The target was a ferrous iron transporter FeoA-like domain-containing protein from Planctomycetota, possibly just one domain of it, and the binder was a nanobody. All structures and binding outcomes here are a model's predictions about the interface, not measurements. Residues are numbered sequentially along each chain, not by an antibody scheme.

Target sequence: MVNSVVSLKTLLPGQFGEVFRLEGRPEDIHRLEEFGLGRGTRIEMFRAGNPCIVRMGSNKVCLRLDRALDVLVRSVG

Starting design: QVQLVESGGGLVQAGGSLRLSCAASRRLNDYYIVAWFRQAPGKEREFVAKIKWSDGSTTYGDSVKGRFTISRDKGKNTVYLQMDSLKPEDTAVYYCAAQFTLISRINGDPYDYWGQGTQVTVSS

Predicted complex (target, then binder):
Amino acid sequence: MVNSVVSLKTLLPGQFGEVFRLEGRPEDIHRLEEFGLGRGTRIEMFRAGNPCIVRMGSNKVCLRLDRALDVLVRSVG
Amino acid sequence: QVQLVESGGGLVQAGGSLRLSCAASRRLNDYYIVAWFRQAPGKEREFVAKIKWSDGSTTYGDSVKGRFTISRDKGKNTVYLQMDSLKPEDTAVYYCAAQFTLISRINGDPYDYWGQGTQVTVSS
């Protein structure tokens, strides 16, 4: 089984990923990491699209990803 | 962290003008919305105005529309609130707030950063 690293945007509702890397301007990445969206964080796609809604632990967060910013995840399973 | 510092508050007579400033501690970018709120004693906090850092588009609360103007200066990393035709009802502590729009909690409050406020008092 190959561990695929994919953009968070490709997850369908109900799919899980583990944050592998954030891509974007360092200052924006720092803000996202302060929010809790860092390497190793498990996320579930709750509502796909842009903005999307993901679940991080017990919290739901709204993410607005553009082409200058990407969240790369490892698919789980 | 973004820290916001308001200035320009004070005492002014009804019909007068005042300009508030909100300086941010780090460079804002296209992912920010900056807003002014106000709170008078015994009242809930009221939305005054907001501006998108990206394109400068603005939205105003009904009670201040036509009298207040929000603007930004990207070079000074500062947002302004020009307050004209002031009324005693405008007396409040004015707060600057900022929203980082890339990520937000689904819990009701979109603004992540708040200043400590500046007092505006409009006398009759």
């Amino acid at each position: 089984m190959v561990n695929s690293v994919v953009s968070l945007k490709t997850l369908l509702p109900g799919q899980f990923g583990e944050v592998f890397r954030l891509e974007g301007r360092p200052e924006d990445i720092h803000r996202l990491e302060e929010f809790g969206l860092g390497r190793g964080t498990r996320i579930e796609m709750f509502r796909a699209g842009n903005p999307c809604i993901v679940r991080m632990g017990s919290n739901k967060v709204c993410l607005r990803l553009d082409r200058a910013l990407d969240v790369l995840v490892r698919s789980v399973g | 962290q973004v820290q916001l510092v308001e200035s320009g508050g004070g005492l002014v007579q009804a019909g007068g003008s005042l300009r508030l400033s909100c300086a941010a501690s780090r460079r804002l970018n296209d992912y920010y919305i900056v807003a002014w709120f106000r709170q008078a004693p015994g009242k809930e906090r009221e939305f005054v105005a907001k501006i998108k850092w990206s394109d400068g588009s603005t939205t105003y609360g009904d009670s201040v529309k036509g009298r207040f103007t929000i603007s930004r200066d990207k070079g000074k990393n500062t947002v302004y609130l020009q307050m004209d035709s002031l009324k005693p009802e405008d007396t409040a502590v004015y707060y600057c707030a900022a929203q980082f729009t890339l990520i937000s909690r689904i819990n009701g409050d979109p603004y992540d950063y708040w200043g400590q406020g500046t007092q505006v008092t409009v006398s009759s």

The starting design engaged the target mainly through CDR3. The backbones of binder L102, S104 and I106 hydrogen-bonded to those of target R64, C62 and K60, running along a strand and into the next loop. Binder I103 lay among target L32, F35, L37, V61 and L63, while F100, R105 and Y113 met the helical surface bearing target R31 and F35. From CDR1, N29 and Y31 reached the acidic target residues D28 and D66.

## Variant 1: W53->I

The CDR2 mutation W53->I had a neutral predicted effect, and the starting design remained the running best. Neither side chain made a stable contact with the target, which probably explains the tolerance. A new hydrogen bond from binder N29 to target E27 brought no evident benefit.

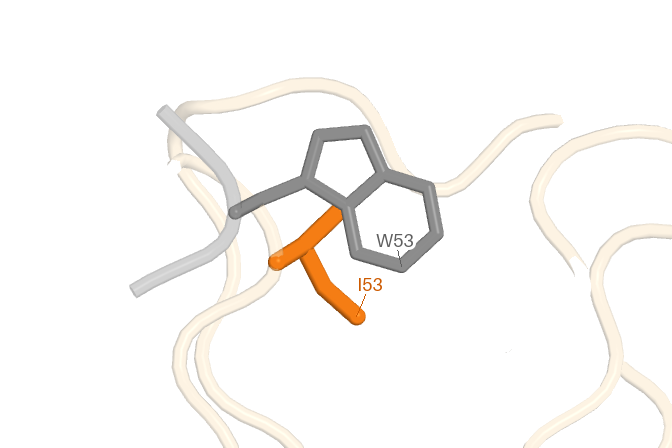
W53->I, with no target residue near enough to draw; close-ups show the old side chain in gray, the new one in orange and target residues in blue. In every panel, a dashed line is a polar contact in that particular model; the discussion ignores those that don't recur across predictions.

## Variant 2: Y31->P + I103->L

With Y31->P + I103->L, the binder was less likely to bind, by the model, and both mutations were dropped. In CDR1, Y31 had packed against target D28 and D66 and hydrogen-bonded to D66; proline, which has no hydrogen to donate, only grazed D28. In CDR3, leucine met the same hydrophobic residues as isoleucine. Binder Y113 also lost its hydrogen bond to target R31. The cost could not be assigned to either mutation.

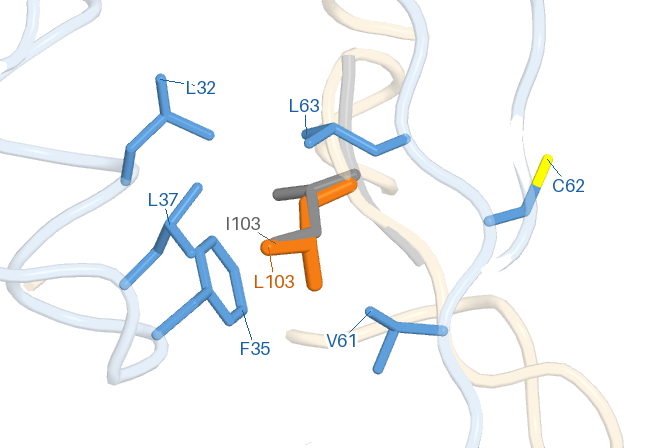
I103->L among target L32, F35, L37, V61 and L63.

## Variant 3: L102->W + R105->I

The predicted effect of L102->W + R105->I was strongly negative, and the pair was discarded. Binder L102 had rested on target L69 and bonded to the R64 backbone, while R105 had leaned on target F35. The variant could not be placed reliably. Tryptophan may have been too bulky, but the loss of arginine could also have mattered.

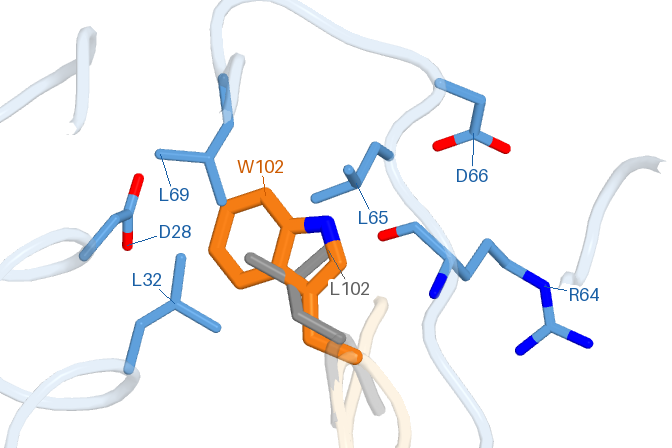
L102->W near target D28, L32, R64 and L69.

## Variant 4: I103->F

I103->F left the predicted likelihood of binding about the same and was not adopted. The ring kept contact with target L32, F35, V61 and L63 and reached M56 in place of L37. Nearby, binder T101 gained a backbone hydrogen bond to target R64, while Y113 lost its bond to target R31. The hydrophobic patch apparently accommodated a larger nonpolar group without rewarding it.

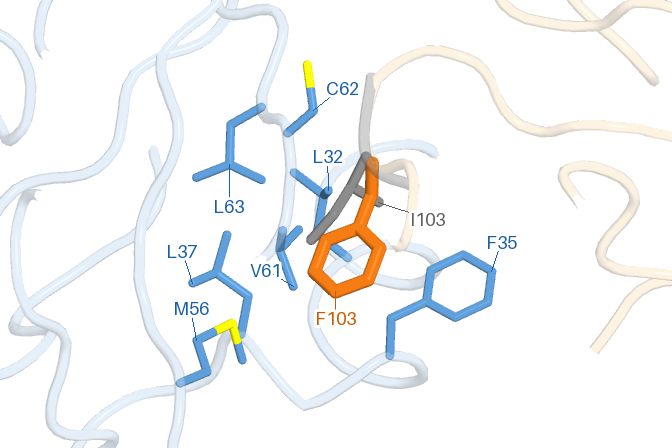
I103->F with target L32, F35, L37, M56, V61 and L63.

## Variant 5: Y31->P + F100->L

By the model, Y31->P + F100->L made binding much less likely, and neither mutation was kept. No dependable pose emerged. The pair removed both the tyrosine that had bonded to target D66 and the CDR3 ring that had covered target R31 and L32, so either site could have been responsible.

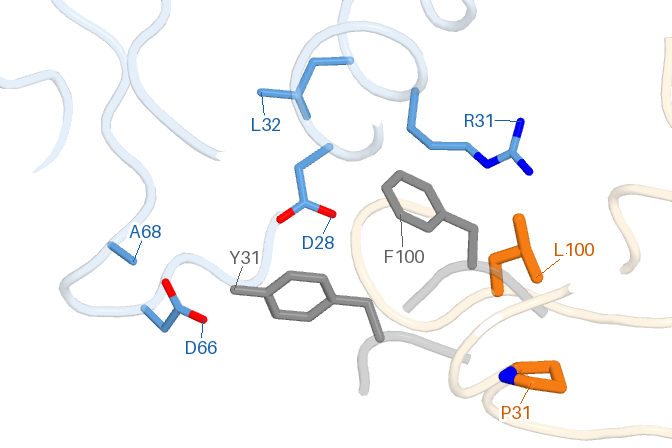
Y31->P + F100->L near target D28, R31, L32 and D66.

## Variant 6: Y32->F + I103->E

Y32->F + I103->E had a large negative predicted effect and was set aside. The model found no convincing arrangement of the complex. Binder Y32, in CDR1, had only brushed target R31, whereas I103 had been surrounded by nonpolar side chains. Burying a carboxylate there was the likelier cause, although the mutations were not tested separately.

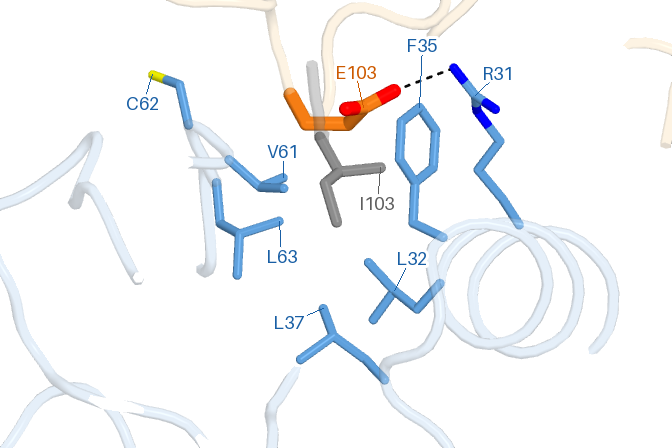
I103->E beside target L32, F35, L37, V61 and L63.

## Variant 7: F100->N + I106->F

The predicted effect of F100->N + I106->F was positive, and this variant became the running best. Binder N100 still packed against target R31 and added a backbone hydrogen bond to it, but gave up target L32. Binder L102 now also contacted target D28, R31 and L32, perhaps using room vacated by the ring. F106 preserved the packing on target I53, K60 and V61 and the backbone bond to K60. Neither mutation could be credited alone.

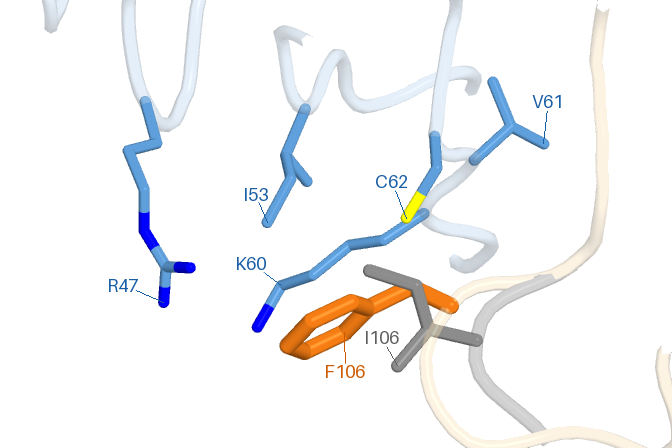
I106->F next to target I53, K60, V61 and C62.

## Variant 8: R26->Y + Y31->G

The CDR1 pair R26->Y + Y31->G was less likely to bind than the running best, by the model, and was not retained. Binder R26 had scarcely reached target E27; Y26 hydrogen-bonded to target H30 and packed against H30 and E34. Glycine gave up the tyrosine's contacts with target D28 and D66 for a backbone bond to target R31, while binder N100 and I103 lost their bonds to that arginine. The binder seemed to have shifted, gaining peripheral contacts at the expense of central ones.

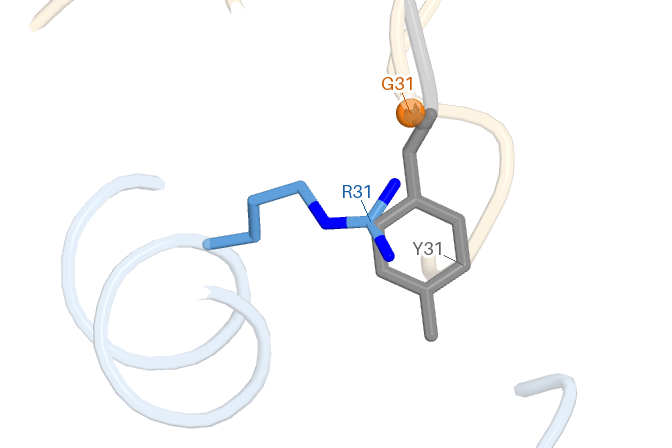
Y31->G near target R31, with the old binder laid onto the new pose.

## Variant 9: I103->L

On its own, I103->L had a strongly negative predicted effect, so isoleucine stayed. Leucine retained the backbone hydrogen bond to target R31 and the packing on L32, F35, V61 and L63, losing only the packing on R31. So small a difference did not explain the size of the drop. Side-chain shape may have mattered here in addition to hydrophobicity.

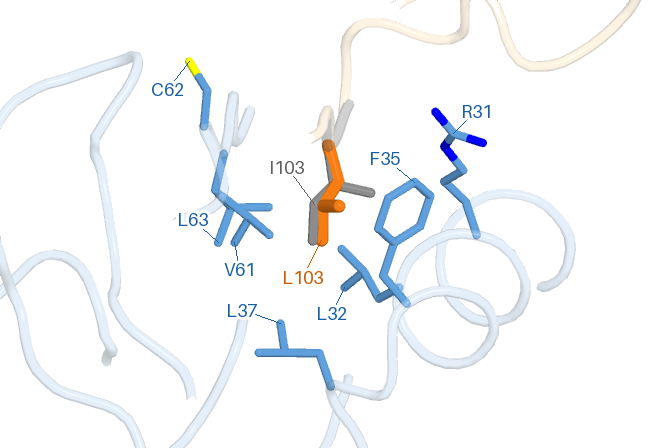
I103->L with target R31, L32, F35, V61 and L63.

## Variant 10: S104->E

S104->E made the binder more likely to bind, by the model, and was carried into the running best. This CDR3 position kept its backbone bond to target C62, and the longer, acidic side chain formed a salt bridge with target R64. Binder Y31 also gained hydrogen bonds to the backbone of target R64 and D66, and L102 reached target L65. Charge pairing beside an intact backbone bond plausibly contributed to the gain.

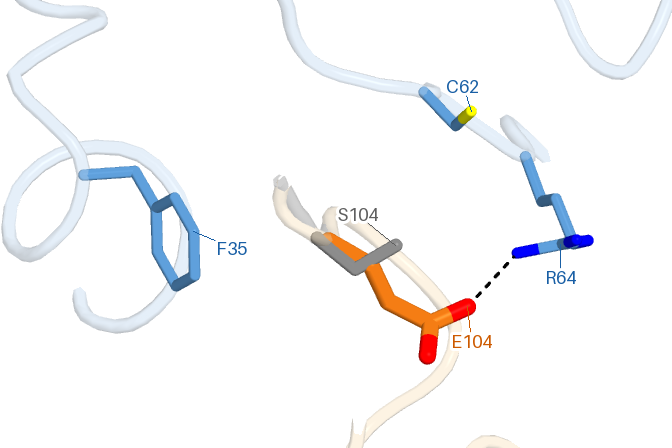
S104->E near target F35, C62 and R64.

## Variant 11: W53->I

When W53->I was applied to the updated running best, its predicted effect was again negligible, and tryptophan was kept. With either residue, this CDR2 position formed no lasting contact with the target, consistent with its lying outside the interface.

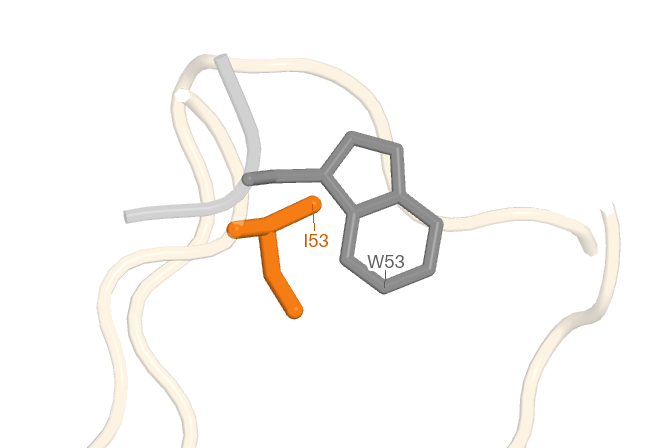
W53->I, with no target residue close enough to be shown.

## Variant 12: Y31->R

For Y31->R, the predicted effect was neutral, and the running best stood. The new arginine formed salt bridges with target D28 and D66, replacing the tyrosine's hydrogen bonds to D66 and the nearby target backbone. It also came close to the like-charged target R25, and binder N29 lost its bond to target D28. These gains and costs may have cancelled.

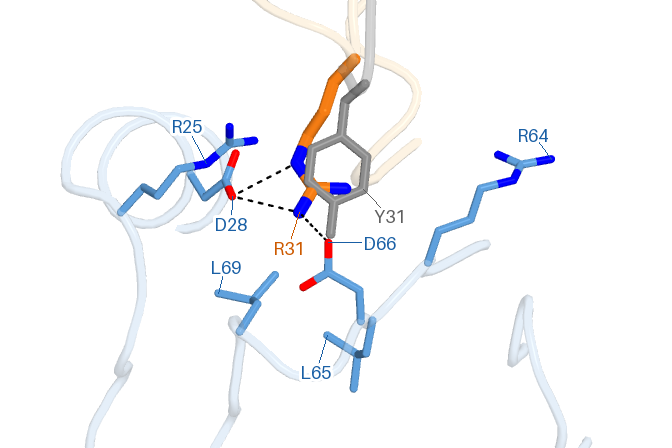
Y31->R among target R25, D28, R64 and D66.

## Variant 13: I103->V + Y113->H

I103->V + Y113->H lowered the likelihood of binding, by the model, and was rejected. The shorter valine kept most of the isoleucine's contacts but no longer reached target L37. At the end of CDR3, Y113 had hydrogen-bonded to target R31 and E34, whereas histidine only skimmed R31. Either loss of reach could have accounted for the decline.

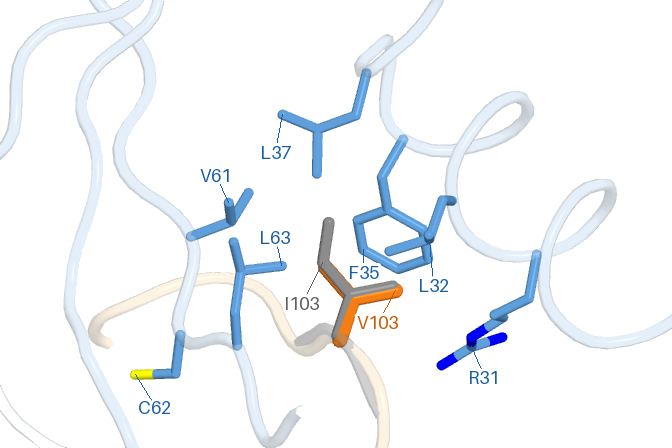
I103->V with target L32, F35, L37, V61 and L63.

## Variant 14: I103->R

For I103->R the predicted effect was sharply negative, and the running best was unchanged. No credible pose was obtained. Isoleucine had nestled among target L32, F35, L37, V61 and L63 and against R31. A long cationic side chain was probably ill suited to both the nonpolar patch and the neighboring target arginine.

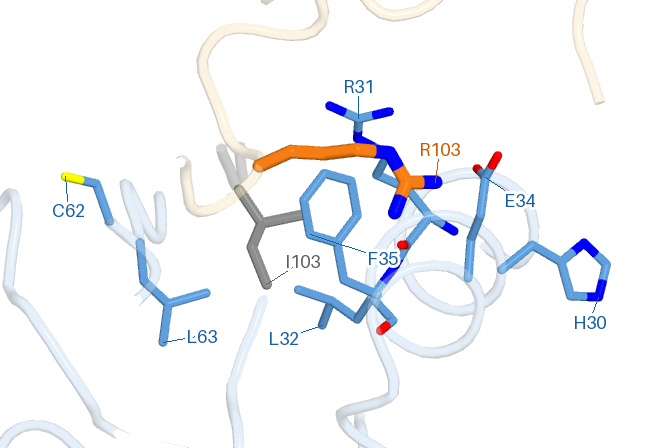
I103->R near target R31, L32, F35 and L63, with the variant laid onto the earlier design's pose.

## Variant 15: F106->L

With F106->L the binder was more likely to bind, by the model, and this became the running best. Leucine kept the packing on target I53 and K60 and the backbone bond to K60, but not the contact with C62. Binder L102 gained packing on target R64 and Y113 on target E34, while Y31 lost its bonds to the target backbone. The smaller side chain may have let CDR3 settle better, though these exchanges offered no clear explanation.

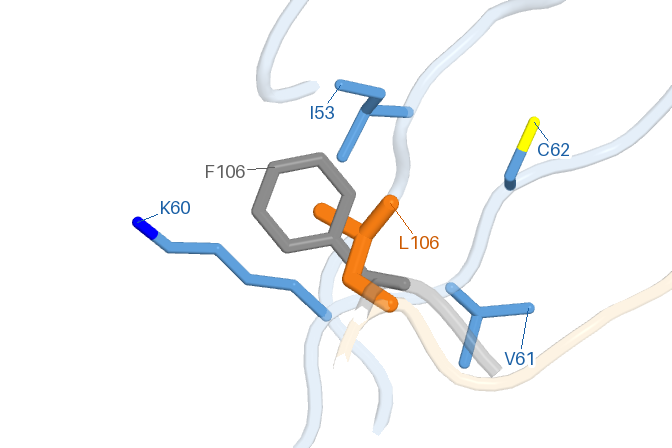
F106->L beside target I53, K60, V61 and C62.

## Variant 16: Y31->I + R105->N

A large negative predicted effect followed Y31->I + R105->N, and neither mutation went forward. Binder Y31 had packed on target R64 and hydrogen-bonded to D66; isoleucine held no stable contact, and N29 lost its bond to target D28. Binder N105 stayed against target F35 and also reached N59. The weakened CDR1 attachment was the more visible loss, but its share was not isolated.

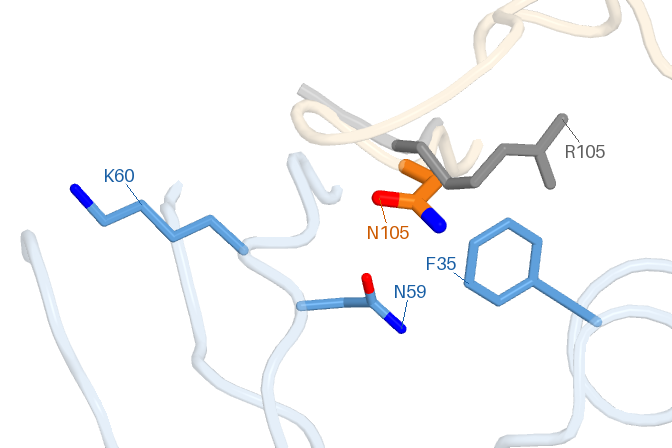
R105->N near target F35, N59 and K60.

## Variant 17: Y113->F

Y113->F left the binder far less likely to bind, by the model, so tyrosine was retained. Y113 had hydrogen-bonded to target R31 and E34 and packed against E34, whereas phenylalanine hardly reached either. Because the two side chains differ only by a hydroxyl, that group probably secured the ring against the charged helical surface.

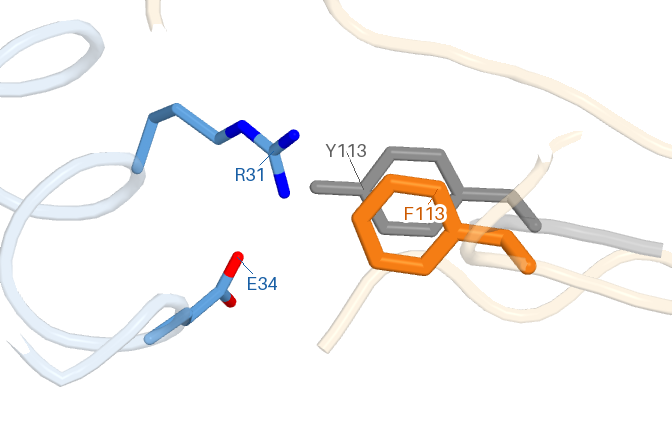
Y113->F next to target R31 and E34.

## Variant 18: L102->E + I103->W

The predicted effect of L102->E + I103->W was severely negative, and both were abandoned. The complex could not be modelled with confidence. Binder L102 had packed against target D28, R31, L32, R64 and L69, with I103 in the adjoining hydrophobic patch. Glutamate may have been disfavored near D28 and the leucines, and tryptophan may have overfilled the patch.

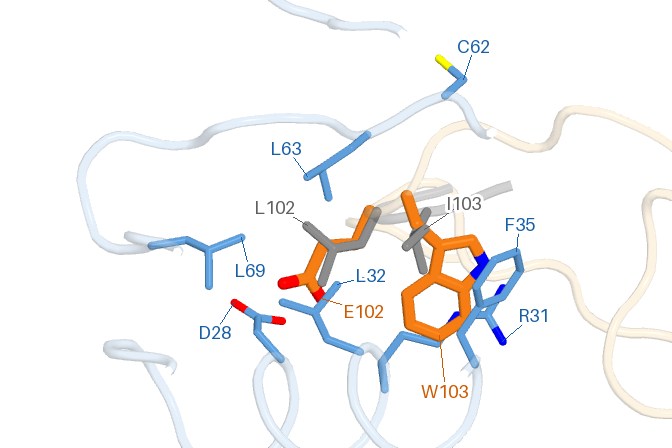
L102->E + I103->W near target D28, R31, L32, F35, L63 and L69, with the variant laid onto the earlier design's pose.

## Variant 19: I103->P + L106->Y

By the model, I103->P + L106->Y was much less likely to bind, and it did not replace the running best. Proline still touched target F35, V61 and L63 but lost R31, L32 and L37. Tyrosine packed on target I53 and K60 without the backbone bond to K60, and binder T101 and L102 lost their backbone bonds to target R64. The pair apparently disrupted the alignment of CDR3 along the target strand.

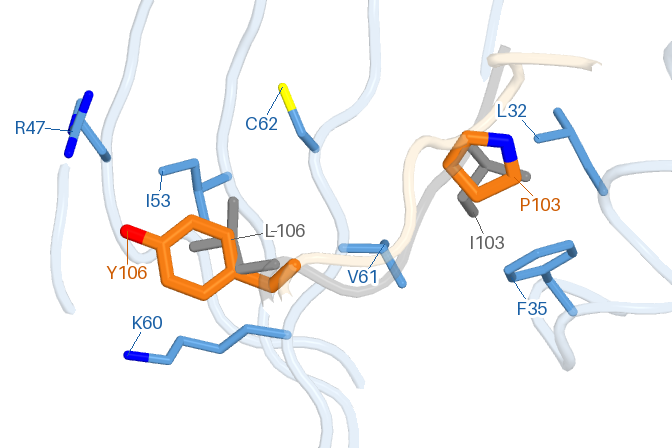
I103->P + L106->Y with target L32, F35, I53, K60, V61 and C62.

## Final design

The best design overall was variant 15, which carried F100->N + S104->E + I106->L relative to the start. It was far more likely to bind than the starting design, by the model, and its predicted interface was confident.

Final sequence: QVQLVESGGGLVQAGGSLRLSCAASRRLNDYYIVAWFRQAPGKEREFVAKIKWSDGSTTYGDSVKGRFTISRDKGKNTVYLQMDSLKPEDTAVYYCAAQNTLIERLNGDPYDYWGQGTQVTVSS

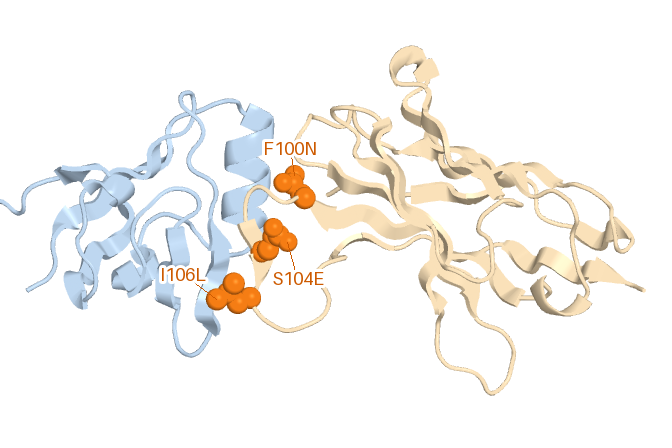
The whole final complex, with the target in pale blue, the binder in pale orange and side chains that differ from the start as orange spheres.

The predictions favored a CDR3 whose backbone at 102, 104 and 106 paired with target R64, C62 and K60. At its center, binder 103 needed a nonpolar side chain fitted to target L32, F35, L37, V61 and L63. Isoleucine served well and phenylalanine was tolerated in the starting design, but even leucine was costly. Leucine was retained at binder 102, whose replacements were tested only in pairs, and was preferred to phenylalanine at 106, against target I53 and K60.

Around this core, the model favored polar groups matched to the target's charges. Binder Y113 needed its hydroxyl for target R31 and E34, and binder 31 did best with tyrosine or arginine, both able to bond to target D66. Glutamate was preferred to serine at binder 104, near target R64, although that salt bridge was not evident in the final model. Asparagine at binder 100, against target R31, arrived only as part of a favorable pair, and binder 53 made little difference.

The predictions argued against charge at binder 103 and against removing the Y113 hydroxyl. On the weaker evidence of paired mutations, they also disfavored tryptophan at 102 or 103, glutamate at 102, proline at 103, and side chains at binder 31 that cannot hydrogen-bond to target D66.